The target is a DUF3168 domain-containing protein from Sanguibacter.

Target sequence, possibly a single domain: MLAHIESIKAALVPLGWQVHYVNVPEPPTFPYVLLWSGTGDPGSEPPLCGPMDDLEAVVGVTVVAGSPEGVLMVQSAVRAVLSPGDARTRLTVAGRAASLKRTGGQTVQVDRDVKIPGTNTSPAFSVDLYDLHSTPAT

Starting binder sequence: NNSPFAAFAEEVIDRYRREGGDKRILRAMRQGLRKEKQVYRWLNGHDDSSPSFRRLDELEREVEALLA

Predicted structure:
């Protein structure tokens, strides 16, 4: 899983925004992209009947910005890299036949109950879900 | 009081309880909730008694129970 997360981060580097997986810095630089997945957690290894090197996982992508417009711009750019047109799209991972497909998510929302520290601005968020498939390349 | 991510997690959990499905989304959601707790800890000035943080913690516990 880690190699796949690193490849997703590498694919997003040209966009120029911060991309996080392990931890979000405190304070974060807005806007940012947060990746999350179950295969990186202790005890999250799926009980598959196949070889241990086959991978099927959900990857979550949270975009956070100081405005709904900022979220929509970043989210659109991320989708265009990872799964343009929601099509299953190759992810370059050494020694693997890997792909991502966007399968759903949550539209942009603002959390009006909180403010970004030091501002009068409420954070805006979106969530996308991607289906990750990966098998060994022959 | 319900953050956007908590509302999303509730919908995922409710769907799973009604229809069943793929535990892979629950495993991903568990990590997503853990990371959102970190973000909300910062947003709330490290007050772990805040409603938004506690709700995310409750939802993480629900996901863990469904995975058990």

All structures here are computed models, and every effect on binding is a prediction drawn from them rather than a measurement.

## Variant 1: K35F

After K35F, the predicted affinity for the target is higher than that of the starting design. Lys35, in the binder's second helix, lies against target Tyr21, Leu34 and Trp36 and hydrogen-bonds to the backbone of Tyr21 and Val22. Phenylalanine gives up those bonds but keeps the packing and extends it to Val22, while binder Gln38 gains a hydrogen bond to the Val22 backbone. This largely nonpolar patch probably suits an aromatic ring better than a charged amine. The variant becomes the current lead.

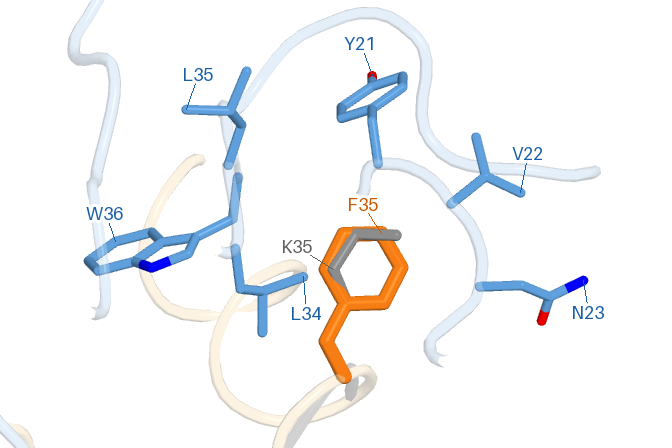
K35F beside target Tyr21, Val22, Leu34 and Trp36, with the old side chain in gray, the new one in orange and target residues in blue. Each close-up shows one of several predicted models, with close polar atoms joined by dashes; the text counts only contacts that most of the models share.

## Variant 2: N1Y

The N1Y variant's predicted affinity decreases relative to the current lead. Asn1, in the binder's N-terminal loop, rests against target Asp113, whereas tyrosine only grazes it. Binder Pro4 also loses its contact with target Phe125, suggesting that the larger residue unsettles the start of the first helix. Asn1 is retained.

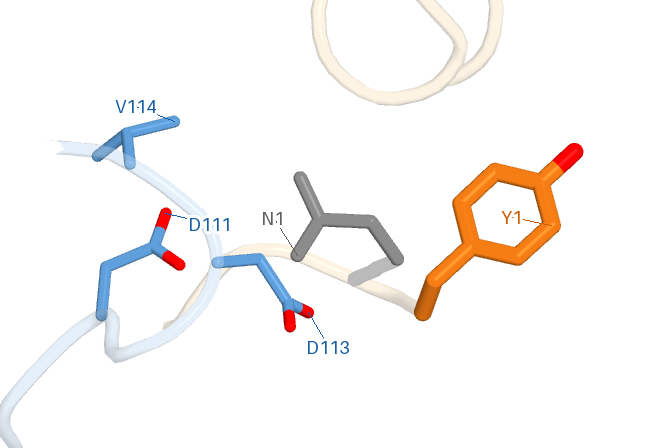
N1Y with target Asp111, Asp113 and Val114.

## Variant 3: P4N

If P4N is made, binding is predicted to be much poorer. Pro4, in the binder's first helix, sits against target Gln109, Asp111 and Phe125, and its backbone hydrogen-bonds to Gln106. Asparagine bonds to the backbone of Gln109 and Phe125 but loses Gln106 and Asp111. Other binder residues are affected too: Gln31 and Gln38 lose hydrogen bonds to target Tyr21 and Val22, respectively, and Trp42 parts from target Ile116. The rigid proline may therefore help seat the whole binder. The edit is discarded.

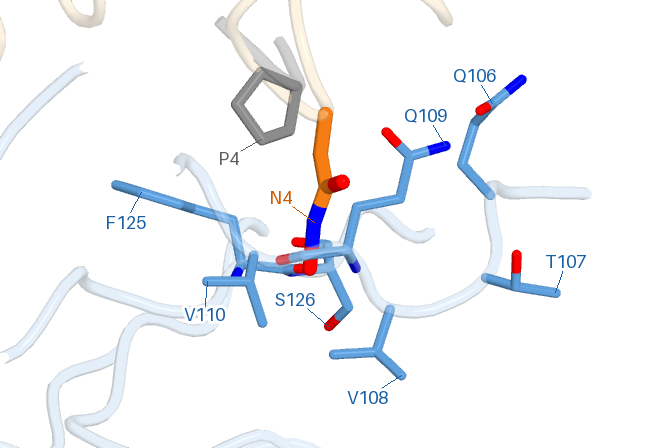
P4N with target Gln106, Gln109 and Phe125.

## Variant 4: E11R and V12M

After E11R and V12M, the modelled affinity is about the same. Neither of these first-helix positions has a steady target contact in the current lead. Arg11 reaches target Gln106 with a hydrogen bond, while Met12 stays unengaged. New hydrogen bonds also join binder Phe8 to Gln106 and binder Arg24 to the backbone of target Glu56. These gains may be offset as binder Met29 leaves target Trp36 and binder Arg34 loses its salt bridge to target Asp41. Neither edit is kept.

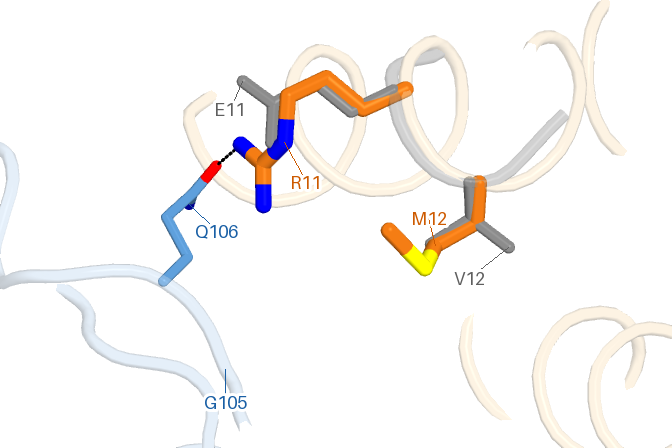
E11R and V12M with target Gly105 and Gln106.

## Variant 5: A28V

The A28V variant's computed affinity decreases sharply. Ala28, in the binder's second helix, fits against target Trp36, Ser37 and Val58. With valine, the binder cannot be placed reliably, so there are no new contacts to interpret. A plausible inference is that the site has room for a methyl group but not for a branched side chain. Ala28 stays.

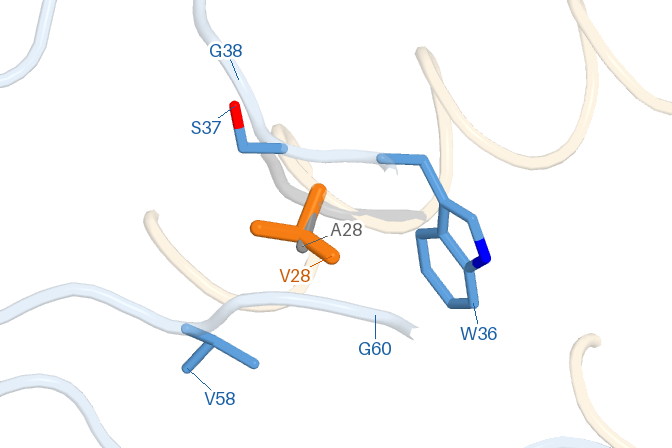
A28V with target Trp36, Ser37 and Val58.

## Variant 6: G32W

If G32W is made, binding is expected to be far poorer. Binder Gly32, one helical turn beyond Ala28, makes only glancing contact with target Trp36, and the tryptophan variant yields no trustworthy model of the complex. The sparse contact may reflect a helix passing too close to the target to admit a side chain, rather than a cavity to fill. The current lead is unchanged.

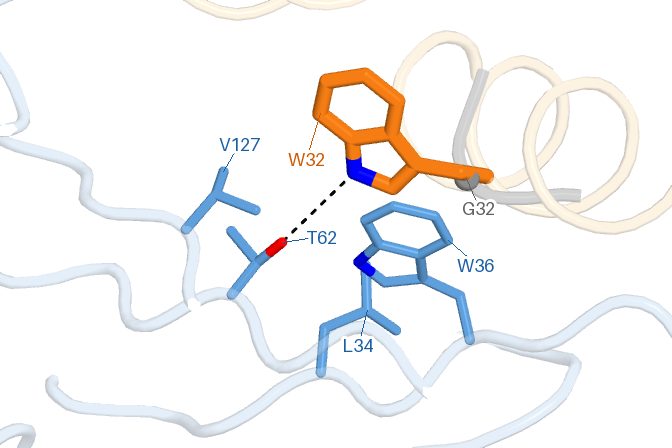
G32W with target Leu34, Trp36, Thr62 and Val127.

## Variant 7: P4Q and Q38H

After P4Q and Q38H, the predicted affinity is much lower. The pair removes both the first-helix proline that lies against target Gln109, Asp111 and Phe125 and the second-helix glutamine that hydrogen-bonds to the backbone of target Val22 and Val24. The resulting binding mode is uncertain. P4N makes the loss of proline a reasonable suspect, but the effects of these two edits cannot be separated. Both are dropped.

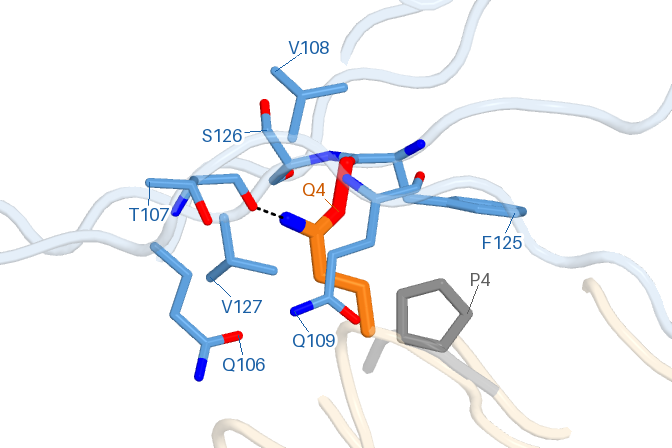
P4Q with target Gln106, Gln109, Phe125 and Val127.

## Variant 8: R24N

The R24N variant's modelled affinity decreases. Arg24, early in the binder's second helix, lies along target Glu56 and forms a salt bridge with it. The shorter, neutral asparagine instead hydrogen-bonds to the Glu56 backbone, and binder Ala28 loses contact with target Ser37. The lost charge pair, the looser packing nearby, or both may account for the decline in this background. Arg24 is retained.

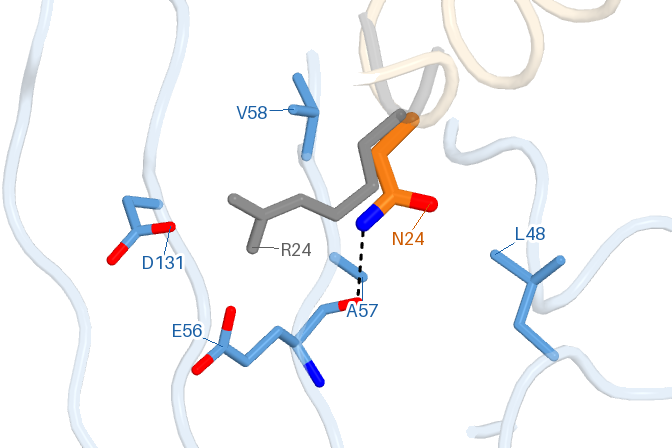
R24N with target Glu56, Ala57 and Val58.

## Variant 9: I25T and L43F

If I25T and L43F are made together, binding is predicted to be much better. Both lie in the binder's second helix. Ile25 rests on target Leu129, whereas the smaller threonine only brushes Val58 and Leu129. Leu43 contacts target Pro123, and phenylalanine keeps that contact while adding Val114 and Phe125. Fuller coverage of this hydrophobic patch is the likelier source of the gain, although this variant alone does not isolate it. Both edits join K35F in the current lead.

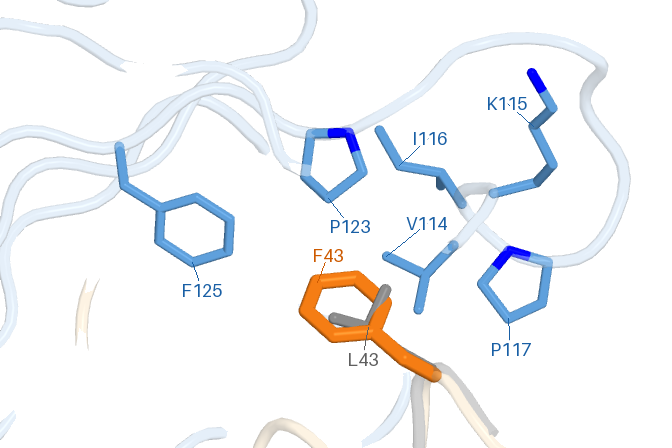
L43F with target Val114, Ile116, Pro123 and Phe125.

## Variant 10: H46R

After H46R, the computed affinity is far lower. His46, in the loop following the binder's second helix, lies against target Glu26 and hydrogen-bonds to it. Arginine could in principle pair with that carboxylate, yet it makes no persistent target contact. Binder Phe43 gains a contact with target Phe30, which does not make up the difference. The compact imidazole seems to meet Glu26 at a distance and angle that the long arginine does not reproduce. His46 stays.

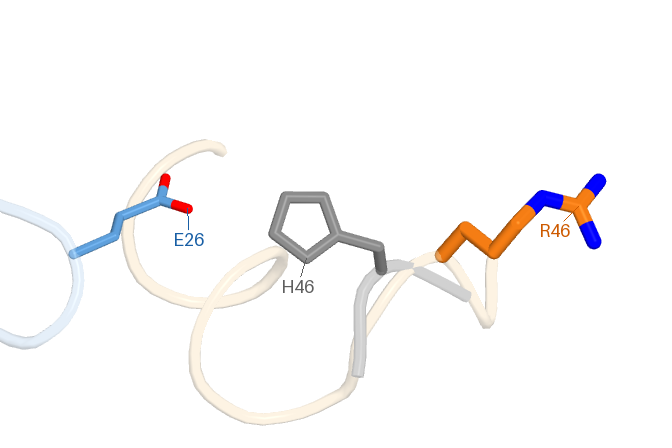
H46R with target Glu26.

## Variant 11: E36H

The E36H variant's predicted affinity increases. Glu36, in the binder's second helix, scarcely reaches target Leu34 and Phe125. Histidine settles against target Trp36 and Thr62 and hydrogen-bonds to the threonine. Elsewhere, binder Arg30 gains a salt bridge to target Asp41, while binder Val39 loses contact with target Val24. A ring that can both pack and hydrogen-bond probably suits this mostly nonpolar strand surface better than a carboxylate does. E36H is added to the current lead.

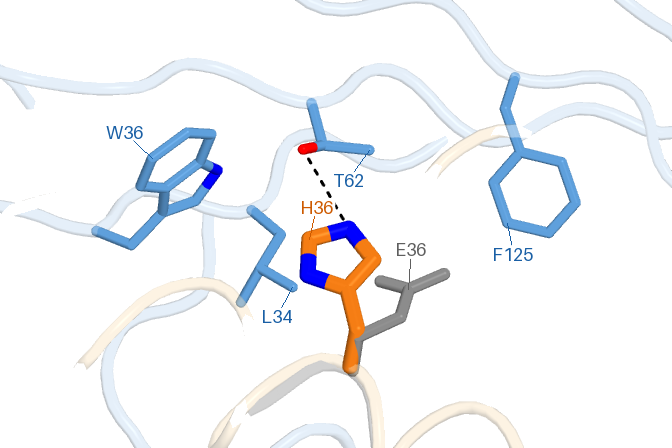
E36H with target Leu34, Trp36, Thr62 and Phe125.

## Variant 12: R27K

If R27K is made, binding is expected to be comparable. Arg27, in the binder's second helix, lies against target Gly38, whereas lysine forms a salt bridge with target Asp41. The positive charge is conserved, and another partner for Asp41 may add little when binder Arg30 and Arg34 already pair with it. The edit is not carried forward.

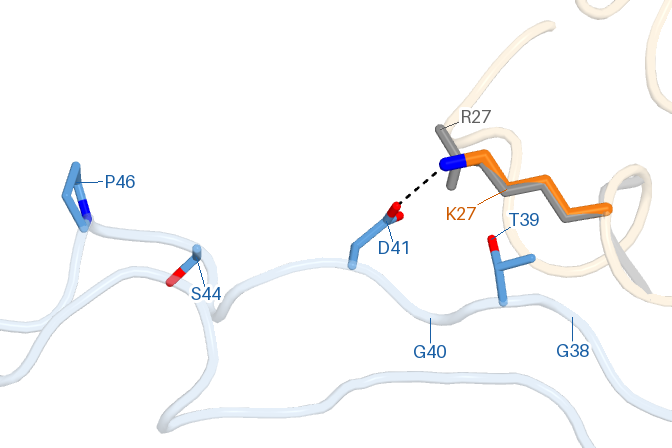
R27K with target Gly38, Asp41 and Ser44.

## Variant 13: T25I

After T25I, the predicted affinity is essentially the same. The edit restores the binder's original isoleucine, replacing threonine's light contact with target Val58 and Leu129 by firmer packing against Leu129. Because the two residues perform alike here, the large gain in variant 9 most likely comes from L43F, although the present comparison also includes His36. The current lead keeps Thr25.

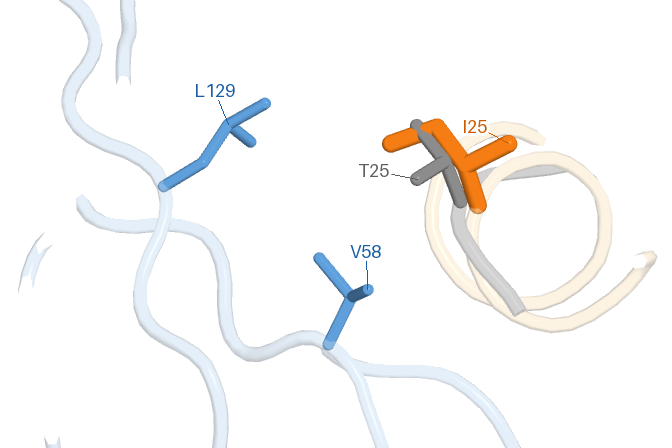
T25I with target Val58 and Leu129.

## Variant 14: G32T

The G32T variant's modelled affinity falls steeply. Threonine is much smaller than the tryptophan tried earlier, yet replacing the binder glycine that skims target Trp36 again leaves no dependable bound arrangement. Both results fit the inference that the second helix has very little clearance here, although alanine is untested. Gly32 is retained.

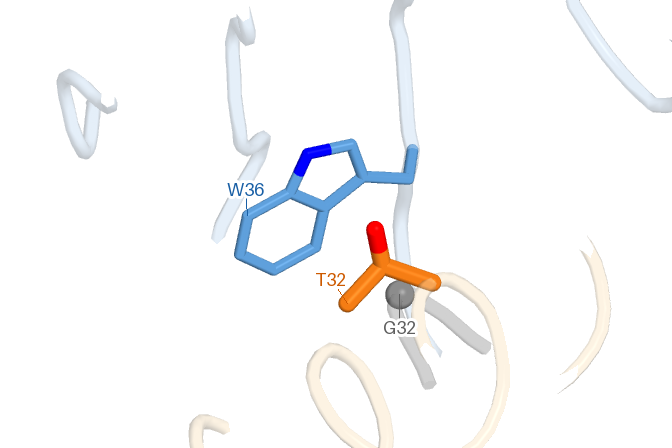
G32T with target Trp36.

## Variant 15: R24N

If R24N is made in the current lead, which now includes I25T, L43F and E36H, binding is predicted to be comparable. As in variant 8, the salt bridge to target Glu56 gives way to a hydrogen bond with its backbone, but this time binder Ala28 does not lose target Ser37. The added contacts farther along the helix may hold it in place and make the salt bridge dispensable. The edit is not adopted.

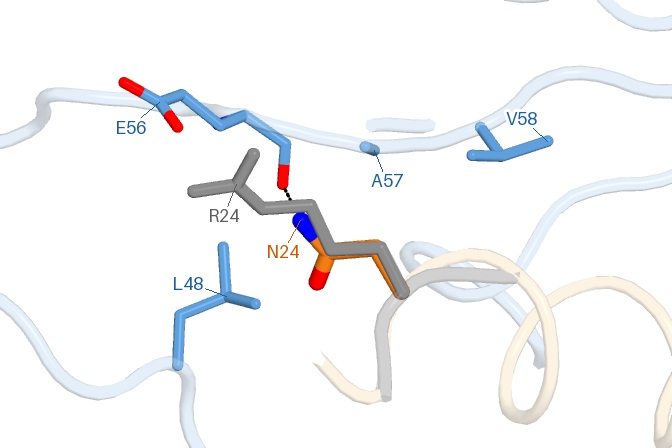
R24N with target Leu48, Glu56, Ala57 and Val58.

## Variant 16: S3Q and R34A

After S3Q and R34A, the computed affinity is about the same. In the binder's N-terminal loop, serine and glutamine alike make only marginal contact with target Asp111. In the second helix, alanine removes the Arg34 salt bridge to target Asp41, while binder Gln38 gains packing against target Val24. That bridge may be redundant with the one from binder Arg30, though compensation among the changes is also possible. Neither edit is kept.

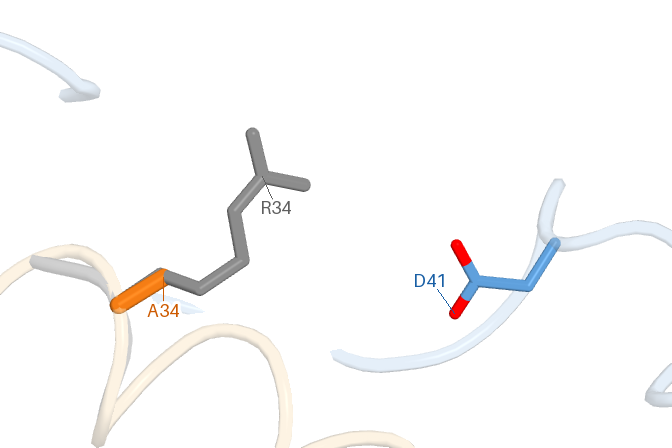
R34A with target Asp41.

## Final design

The best design overall is variant 11, which carries I25T, K35F, E36H and L43F. It is predicted to bind far better than the starting design, and its interface is modelled with confidence.

Final binder sequence: NNSPFAAFAEEVIDRYRREGGDKRTLRAMRQGLRFHKQVYRWFNGHDDSSPSFRRLDELEREVEALLA

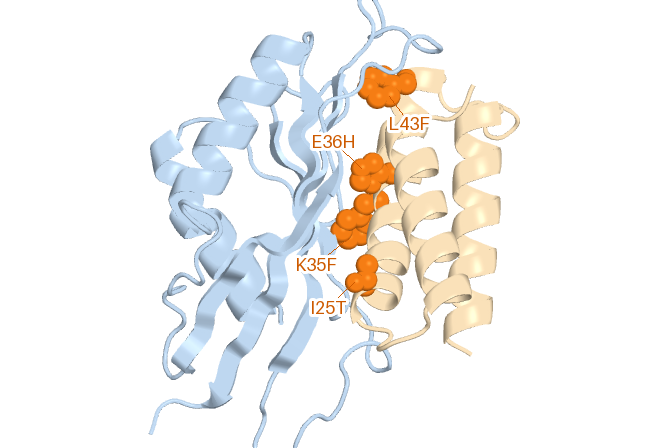
The final complex, with the target in pale blue, the binder in pale orange and the side chains changed by I25T, K35F, E36H and L43F as orange spheres.

## What the target wants from a binder

The predictions favor aromatic side chains along the binder's second helix. Phe35 covers target Tyr21, Val22 and Leu34 through Trp36, while Phe43 covers target Val114, Ile116, Pro123 and Phe125. Binder His36 supplies a polar ring that meets target Trp36 and hydrogen-bonds to Thr62. Where the same helix passes close to Trp36, the small Ala28 and Gly32 are preferred. Outside this helix, the models favor proline at binder position 4 and histidine at position 46, the latter facing target Glu26.

Binder Phe5, Phe8, Met29, Gln31, Tyr40 and Trp42 also form much of the modelled interface, but no variant tests them. Binder position 25 accepts isoleucine or threonine, and position 27 arginine or lysine. Individual salt bridges appear secondary, with the value of binder Arg24 depending on the rest of the design.

The predictions argue against branched or bulky side chains at binder positions 28 and 32, replacing Pro4, arginine at position 46, tyrosine at position 1, and a return to the charged Lys35 or Glu36 over the target's largely nonpolar strands.